# Mutating a helical minibinder against a CRAL-TRIO domain protein

The binder covers a surface of mixed character on a CRAL-TRIO domain-containing protein from Thalassiosirophycidae. Nonpolar side chains from the target's helices and strands form one part, bordered by a helix bearing lysine, arginine and serine and by a small acidic patch. The binder, 69 residues long, meets this surface with two helices.

Target sequence: MNTLAVASFLAGISSSSAFSSAIISSKPSLQSLLTTHQSEIDSLKSIATSISTNEAISPKNDVFYLRYILEPAYADADERETALKSNIDWRMNEGLSIVTSAHDAIALAVSSDDGRWKNDPVRQAAPHSSKINEYITTTQCITTTLPSTNDLVYCIRAGKIDDAALMSAVSIDNMVDFFLYCKEVNAQIADRNSLQSDSLVKIITCNDLTSVKLIGGSKDFRSSLSLASKKANGLYPSLNGKTLLLNLPKLLGALVKLFTPLLPKAVVERISFANGPLGSVEDLREIVLGGKGREEFVKEVGELAYD

Starting design: MSERERRRERRERKLDRILEDLQDMIDELDEEAEEDDDDDEDNIIAYQFLTVLLLIVAQNYDEIRRNLP

A model of the two together, with the target as the first chain:
């Protein structure tokens, strides 16, 4: 902060409000959060490693444990420990192939000589990817970084997915595994990126609802989404950011907004609406993922017709 | 099992029932559309509305659960 910025902050109340608001409301650094909660993190990490020393099951990254400490839903240390143990048990058993596949695919994807993220190894390692990738391409299911906050943007272009054809090729359980894998990958990337950016990364879930007239036309697709959400319950504390709804028809958007007061205020505050192709959403034009991210990929998707 | 664990389980069951009810209503609209070949604008709007609600509830499951009464 230099003398000019200080003088601008002190000189005018009305003319400096936008600039001073950004400066004052800066998030604490991740390192500050880790330092503040280090003993609690060490305690949770010790519990996890006493159950398993496998890094895919009991992550070494302190951010994984910090998310339990920051989760408002846990009233005390006993609830945090219980939730952690339940997650580690899932990671050792039902989730083992999912978490290990995600861990190994991410390690391969970041090992390139140029240090840039490689999406193809991650998608190819997904459960049942040989079938699912025929119907959900990389341009229909996008992960990128929001430059303003370093949060991940996980976008599904639902209007571009032939869900009836997809679900004729795969089972509900196959899709549930695919969705849980995507969530696990995004969680591990978010934890990695948090350390690299010194900022607690969250996931913005984005739904592109262009041509949504028959969204959810497959009962099996809706069931897989619902079941995956239930199975993910309690596995990813303090990871979800905003839910972004793109290109919702005006009438439907008005009806959804009338319903939102029936939802918890904390959830309503996280729901956002926007229009235009994905690439026109503010702050998606630049990517930061350990440096330059997928800028050319996001630009390419933004230039795809959504008409 | 603690009282807090019992509250968490009640909230989960309640939220699971909400998801089931949303899917049942969507299924009823799908069945009506198959039997009646007419495009009923009200049924299309209702279908899309329930589908978007299902998506919101599913994607925010954990946050909704922890804030249920």
């Amino acid at each position: 902060m230099n003398t000019l910025a200080v003088a601008s902050f002190l000189a005018g109340i009305s003319s400096s409000s936008a600039f001073s608001s950004a400066i004052i409301s800066s998030k604490p650094s991740l390192q500050s959060l880790l330092t503040t909660h280090q003993s609690e993190i060490d305690s949770l990490k010790s519990i996890a490693t006493s159950i398993s020393t496998n890094e895919a099951i009991s992550p070494k990254n302190d951010v994984f444990y910090l998310r339990y400490i920051l989760e408002p839903a846990y009233a005390d240390a006993d609830e945090r420990e219980t939730a952690l143990k339940s997650n580690i048990d899932w990671r050792m058993n039902e989730g083992l192939s999912i978490v290990t596949s995600a861990h190994d695919a991410i390690a391969l994807a970041v090992s390139s000589d140029d240090g840039r993220w490689k999406n193809d190894p991650v998608r190819q390692a997904a459960p049942h990817s040989s079938k699912i990738n025929e119907y959900i391409t990389t341009t229909q299911c996008i992960t990128t970084t929001l430059p303003s906050t370093n949060d991940l943007v996980y976008c599904i272009r639902a209007g571009k997915i032939d869900d009836a054809a997809l679900m004729s090729a795969v089972s509900i359980d196959n899709m549930v595994d695919f969705f849980l894998y995507c969530k696990e990958v995004n969680a591990q990337i978010a934890d990695r990126n948090s350390l690299q950016s010194d900022s607690l990364v969250k996931i913005i879930t984005c739904n592109d609802l262009t041509s949504v007239k028959l969204i959810g036309g497959s009962k099996d697709f809706r069931s897989s989404l619902s079941l995956a959400s239930k199975k993910a319950n309690g596995l990813y504390p303090s990871l979800n950011g905003k839910t972004l709804l793109l290109n919702l028809p005006k009438l439907l958007g008005a009806l959804v907004k009338l319903f939102t007061p029936l939802l918890p205020k904390a959830v309503v505050e996280r729901i956002s609406f926007a229009n235009g192709p994905l690439g026109s959403v503010e702050d998606l034009r630049e990517i930061v993922l350990g440096g330059k991210g997928r800028e050319e990929f996001v630009k390419e998707v933004g230039e795809l017709a959504y008409d | 099992m603690s009282e807090r664990e019992r509250r968490r389980e009640r909230r989960e069951r309640k939220l699971d029932r909400i998801l089931e009810d949303l899917q049942d209503m969507i299924d009823e609209l799908d069945e009506e559309a198959e039997e009646d070949d007419d495009d009923d604008e009200d049924n299309i709007i209702a279908y899309q509305f329930l589908t978007v609600l299902l998506l919101i509830v599913a994607q925010n499951y954990d946050e909704i659960r922890r804030n249920l009464p």

Every structure and binding effect described here is computed, and none is measured. Each mutant is built on the working design, the best so far, and compared with it. Residues named below with numbers above 69 belong to the target, and all others to the binder.

## 1. Q23->Y

Q23, in the binder's first helix, lies against the target's R222 and hydrogen bonds to S223, including its backbone. With tyrosine here, computed binding goes down, and Q23 stays. The mutant cannot be placed on the target with confidence, so its contacts are unknown. A rigid aromatic ring may be too bulky this close to the target helix.

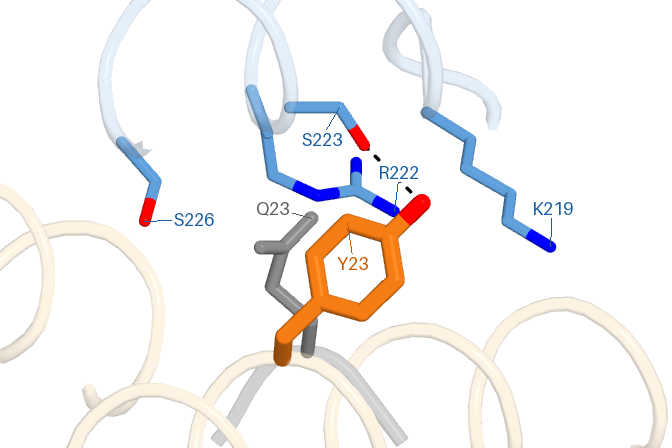
Q23->Y near K219, R222, S223 and S226, with the old side chain gray, the new one orange and target residues blue. These views use one predicted model apiece and draw its polar contacts as dashes; the discussion ignores those that don't recur across predictions.

## 2. R8->L

R8, also in the first helix, only grazes the target's Y74, N233 and G234. Leucine leaves the modelled interaction about the same and is not adopted. It finds no lasting partner, while the binder's R4 gains a hydrogen bond to the backbone of A73. Position 8 seems too peripheral for the exchange to matter.

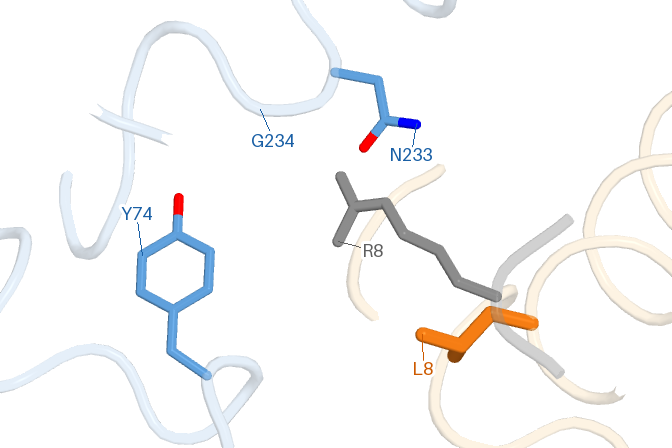
R8->L beside the target's Y74, N233 and G234.

## 3. Q23->L

This mutation puts a branched, nonpolar side chain in place of the glutamine that contacts R222 and hydrogen bonds to S223. The modelled interaction gets stronger, and L23 enters the working design. Leucine rests against both target residues without those hydrogen bonds. Arginine has a hydrocarbon stretch beneath its charged tip, and leucine probably covers it well while demanding less room than tyrosine.

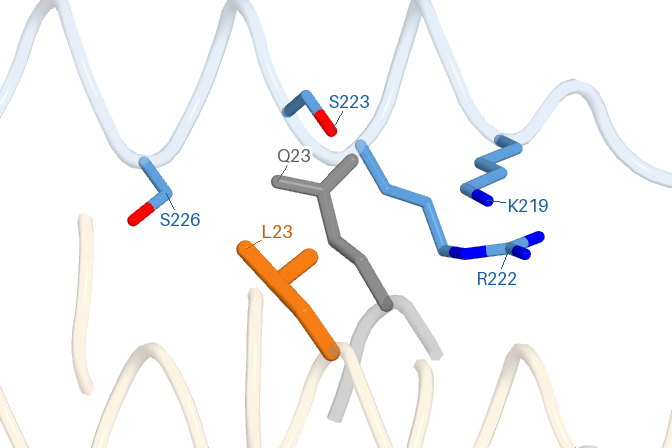
Q23->L with the target's K219, R222, S223 and S226.

## 4. A33->L

A33, late in the first helix, makes only glancing contact with I215 in a target loop. The leucine mutant ranks higher and is carried forward. The contacts do not explain the gain: L33 has no persistent partner on the target, the binder's D30 loses its hydrogen bond to the G216 backbone, and Y47 loses contact with I215.

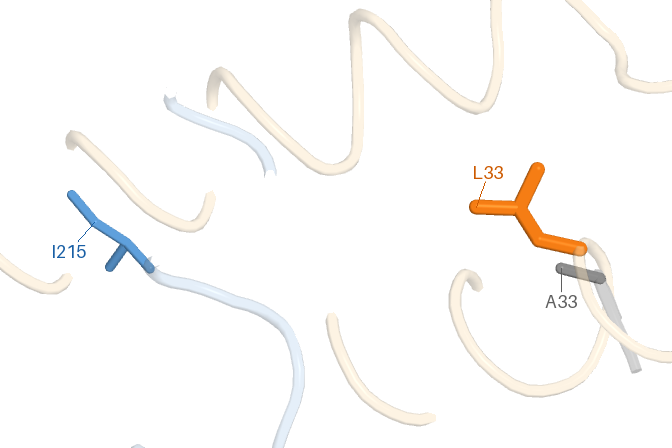
A33->L near the target's I215.

## 5. E12->I, D16->N, D24->E and F49->L

In the first helix, E12 hydrogen bonds to the target's N233, D16 lies against K230, and D24 has no regular partner. In the second, F49 meets L255, V256 and F259. The predicted effect is positive, and all four mutations are kept.

I12 only brushes N233, N16 stays against K230, and E24 remains free of steady contact. L49 reaches the same nonpolar residues as phenylalanine did, so that patch apparently does not require an aromatic ring. No single mutation can be credited with the gain.

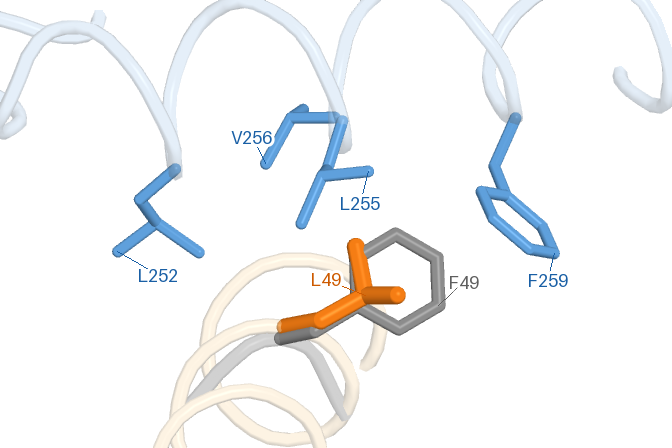
F49->L against the target's L252, L255, V256 and F259.

## 6. R66->Y

R66, toward the end of the second helix, forms a salt bridge with the target's E71 and touches A73, but also sits near the positive R270. With tyrosine, computed binding is essentially unchanged, so R66 remains. Y66 lies against P72 and A73 and hydrogen bonds to the P72 backbone. These contacts, with relief from charge repulsion, may offset the lost salt bridge.

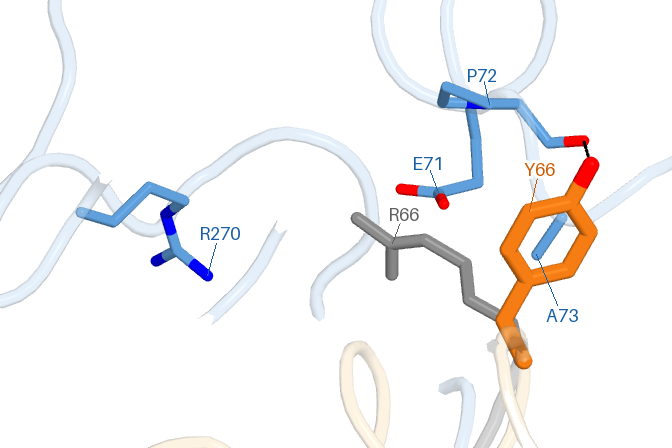
R66->Y among the target's E71, P72, A73 and R270.

## 7. I26->E

The binder's I26 rests against the target's R222. Glutamate makes the modelled interaction much weaker and is discarded. E26 keeps the contact and even adds a salt bridge to R222, although Y47 loses a hydrogen bond to the G217 backbone. Burying a carboxylate may cost more than the bridge repays, particularly as the binder's D27 already pairs with this arginine.

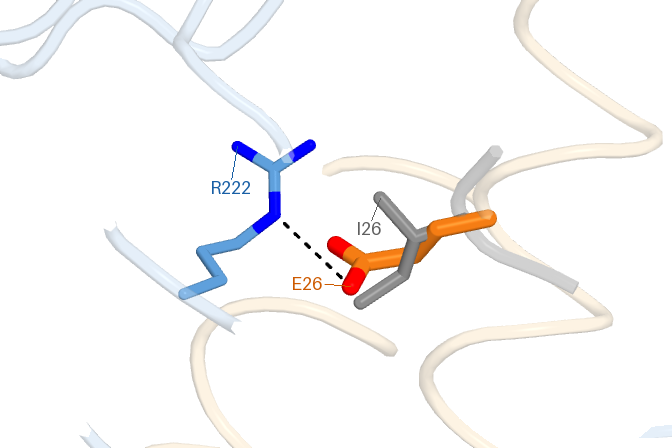
I26->E next to the target's R222.

## 8. N16->G, E20->D, L55->R and R66->Y

N16 touches the target's K230, and E20 forms a salt bridge with it. L55 sits against N207 on a target strand, while R66 pairs with E71 near A73 and R270. Computed binding falls steeply, and none of the mutations is kept.

G16 scarcely reaches K230, D20 preserves the bridge, and Y66 touches A73. R55 makes only faint contacts with A158, N207, L209 and L225. New contacts from the binder's L19, Y47 and A58 do not compensate. Since R66->Y was neutral alone, suspicion falls on a charge in largely nonpolar surroundings at 55 or a helix-loosening glycine at 16, though neither is tested separately.

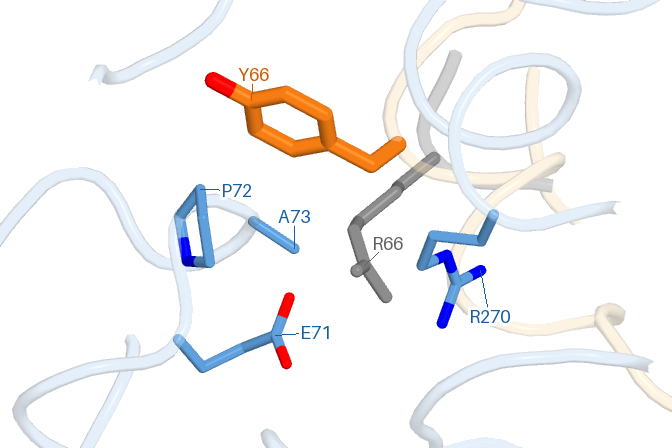
R66->Y, one of this mutant's mutations, with the target's E71, P72, A73 and R270.

## 9. V52->S

V52, in the middle of the second helix, contacts the target's V256. The serine mutant ranks far lower, and valine is retained. S52 only skims L209, L248 and V256; elsewhere, Y47 loses contact with L214 and R4 gains a hydrogen bond to the A73 backbone. A small hydroxyl side chain probably underfills this oily site and finds no polar partner there.

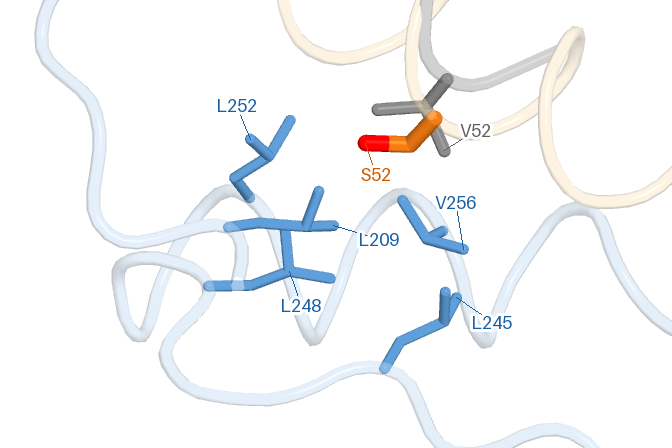
V52->S among the target's L209, L245, L248, L252 and V256.

## 10. Q48->G, L49->V, Y61->A and D62->P

Q48 contacts the target's L214 and L252, and L49 meets L255, V256 and F259. Y61 covers S229, K230 and N233, while D62 touches N233 and hydrogen bonds to the G234 backbone. The predicted effect is roughly neutral, and the working design stands.

G48, A61 and P62 make only marginal contacts, but V49 keeps leucine's partners and adds L252. The binder's L23, Y47 and V52 gain contacts, while R4 and N60 lose some. Either the trimmed side chains contribute little, or gains and losses cancel.

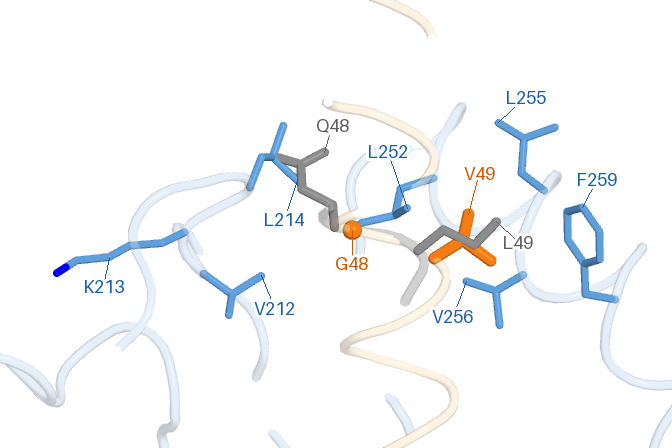
L49->V and Q48->G near the target's L214, L252, L255, V256 and F259.

## 11. D62->N

Here the aspartate that touches N233 and bonds to the G234 backbone becomes its uncharged amide. The mutant ranks about level and is set aside. N62 loses the hydrogen bond and lies loosely near the target's A232, N233, G234 and Y236, suggesting that neither the bond nor the charge is essential.

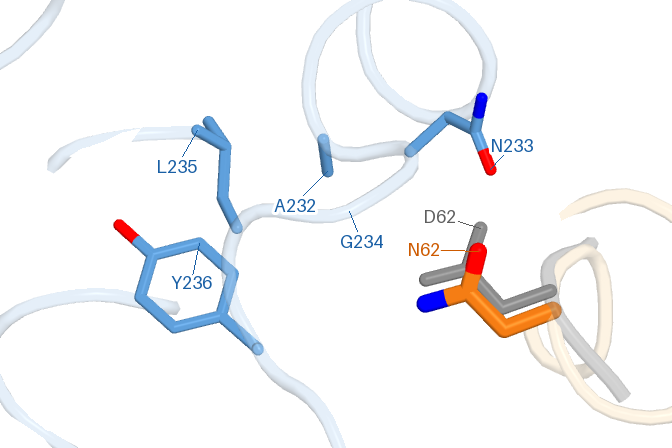
D62->N beside the target's A232, N233, G234 and Y236.

## 12. L23->Q, D62->E, E63->N and R65->Y

L23 rests against the target's R222 and S223, and D62 engages N233 and G234. E63 hydrogen bonds to N240 and forms a salt bridge with R270, while R65 hydrogen bonds to N233. The modelled interaction gets weaker, so the mutations are dropped.

Q23 hydrogen bonds to S223 and S226, E62 approaches the like-charged E71, N63 holds R270 by a hydrogen bond instead of a salt bridge, and Y65 hardly reaches N233. The binder's E20 and Q59 lose their links to K230 and N240, although A58 gains one to S229. Reversing the favorable Q23->L probably contributes, but the other mutations may share responsibility.

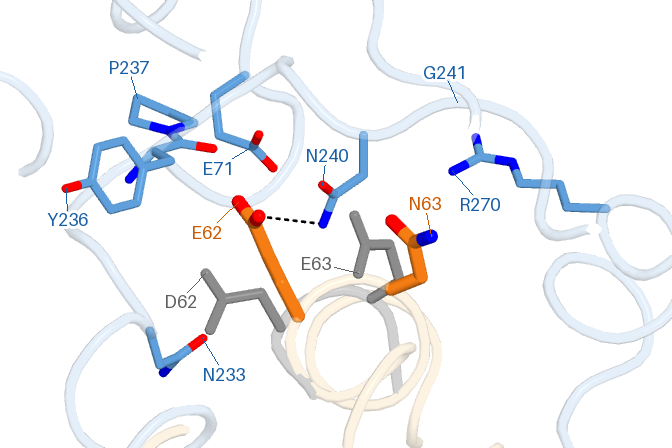
D62->E and E63->N near the target's E71, N233, N240 and R270.

## 13. I56->K

I56, in the second helix, sits against L245 on a target strand. The predicted effect of lysine is strongly negative, and isoleucine stays. No reliable arrangement of the complex emerges for this mutant. A plausible cause is the cost of burying a positive charge against a nonpolar surface.

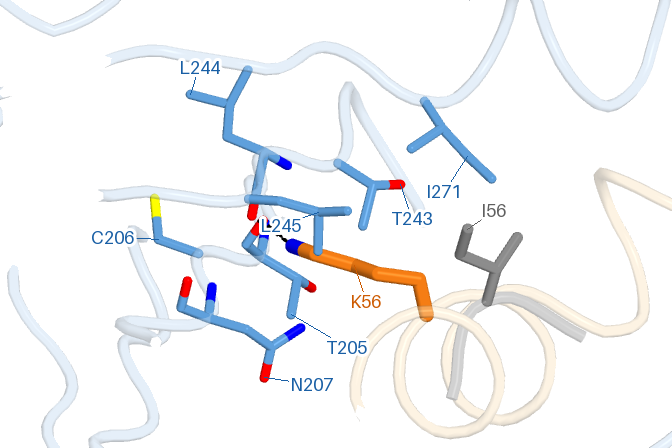
I56->K near the target's T205, N207, T243, L245 and I271.

## 14. R4->K

R4, near the binder's N-terminus, touches the target's A75 and forms salt bridges with D76 and E79. Lysine leaves computed binding about where it was, and R4 is kept. K4 still pairs with D76 and lies against E79, so either positive side chain appears to suit this acidic patch.

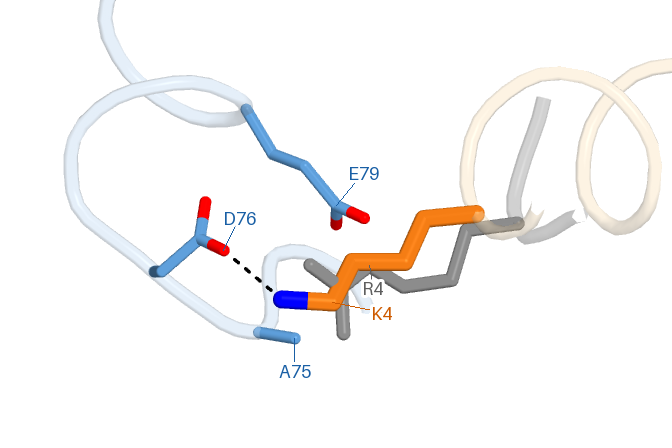
R4->K with the target's A75, D76 and E79.

## What the target wants from a binder

The best design overall is mutant 5, which carries E12->I, D16->N, Q23->L, D24->E, A33->L and F49->L. It ranks far higher than the starting design, and its interface is predicted with confidence.

Final design: MSERERRRERRIRKLNRILEDLLEMIDELDEELEEDDDDDEDNIIAYQLLTVLLLIVAQNYDEIRRNLP

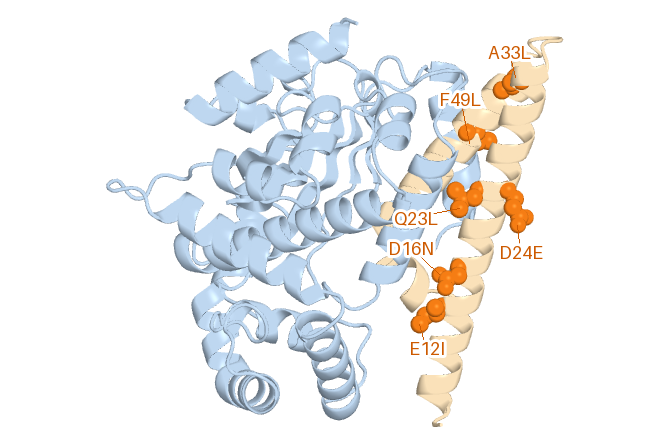
The final complex, with the target pale blue, the binder pale orange and side chains that differ from the start as orange spheres.

The predictions favor a nonpolar face on the binder's second helix, with V52 against the target's V256 and I56 against L245. Position 49 accommodates phenylalanine, leucine or valine, although the latter two appear only alongside other mutations. Leucine at 55 is the safer choice on similarly indirect evidence. On the first helix, L23 and I26 provide aliphatic cover for the target's R222, and L33 is favored for reasons the contacts leave open.

Polar contacts surround this core. The binder's D27 pairs with K219 and R222, E20 with K230, and E63 with R270, while Q59 and N60 hydrogen bond to N207 and T243; none of these is tested alone. Positions 4, 8, 62 and 66 tolerate the single mutations tried. The predictions argue against tyrosine at 23, serine at 52, lysine at 56 and glutamate at 26, even though that glutamate forms a salt bridge.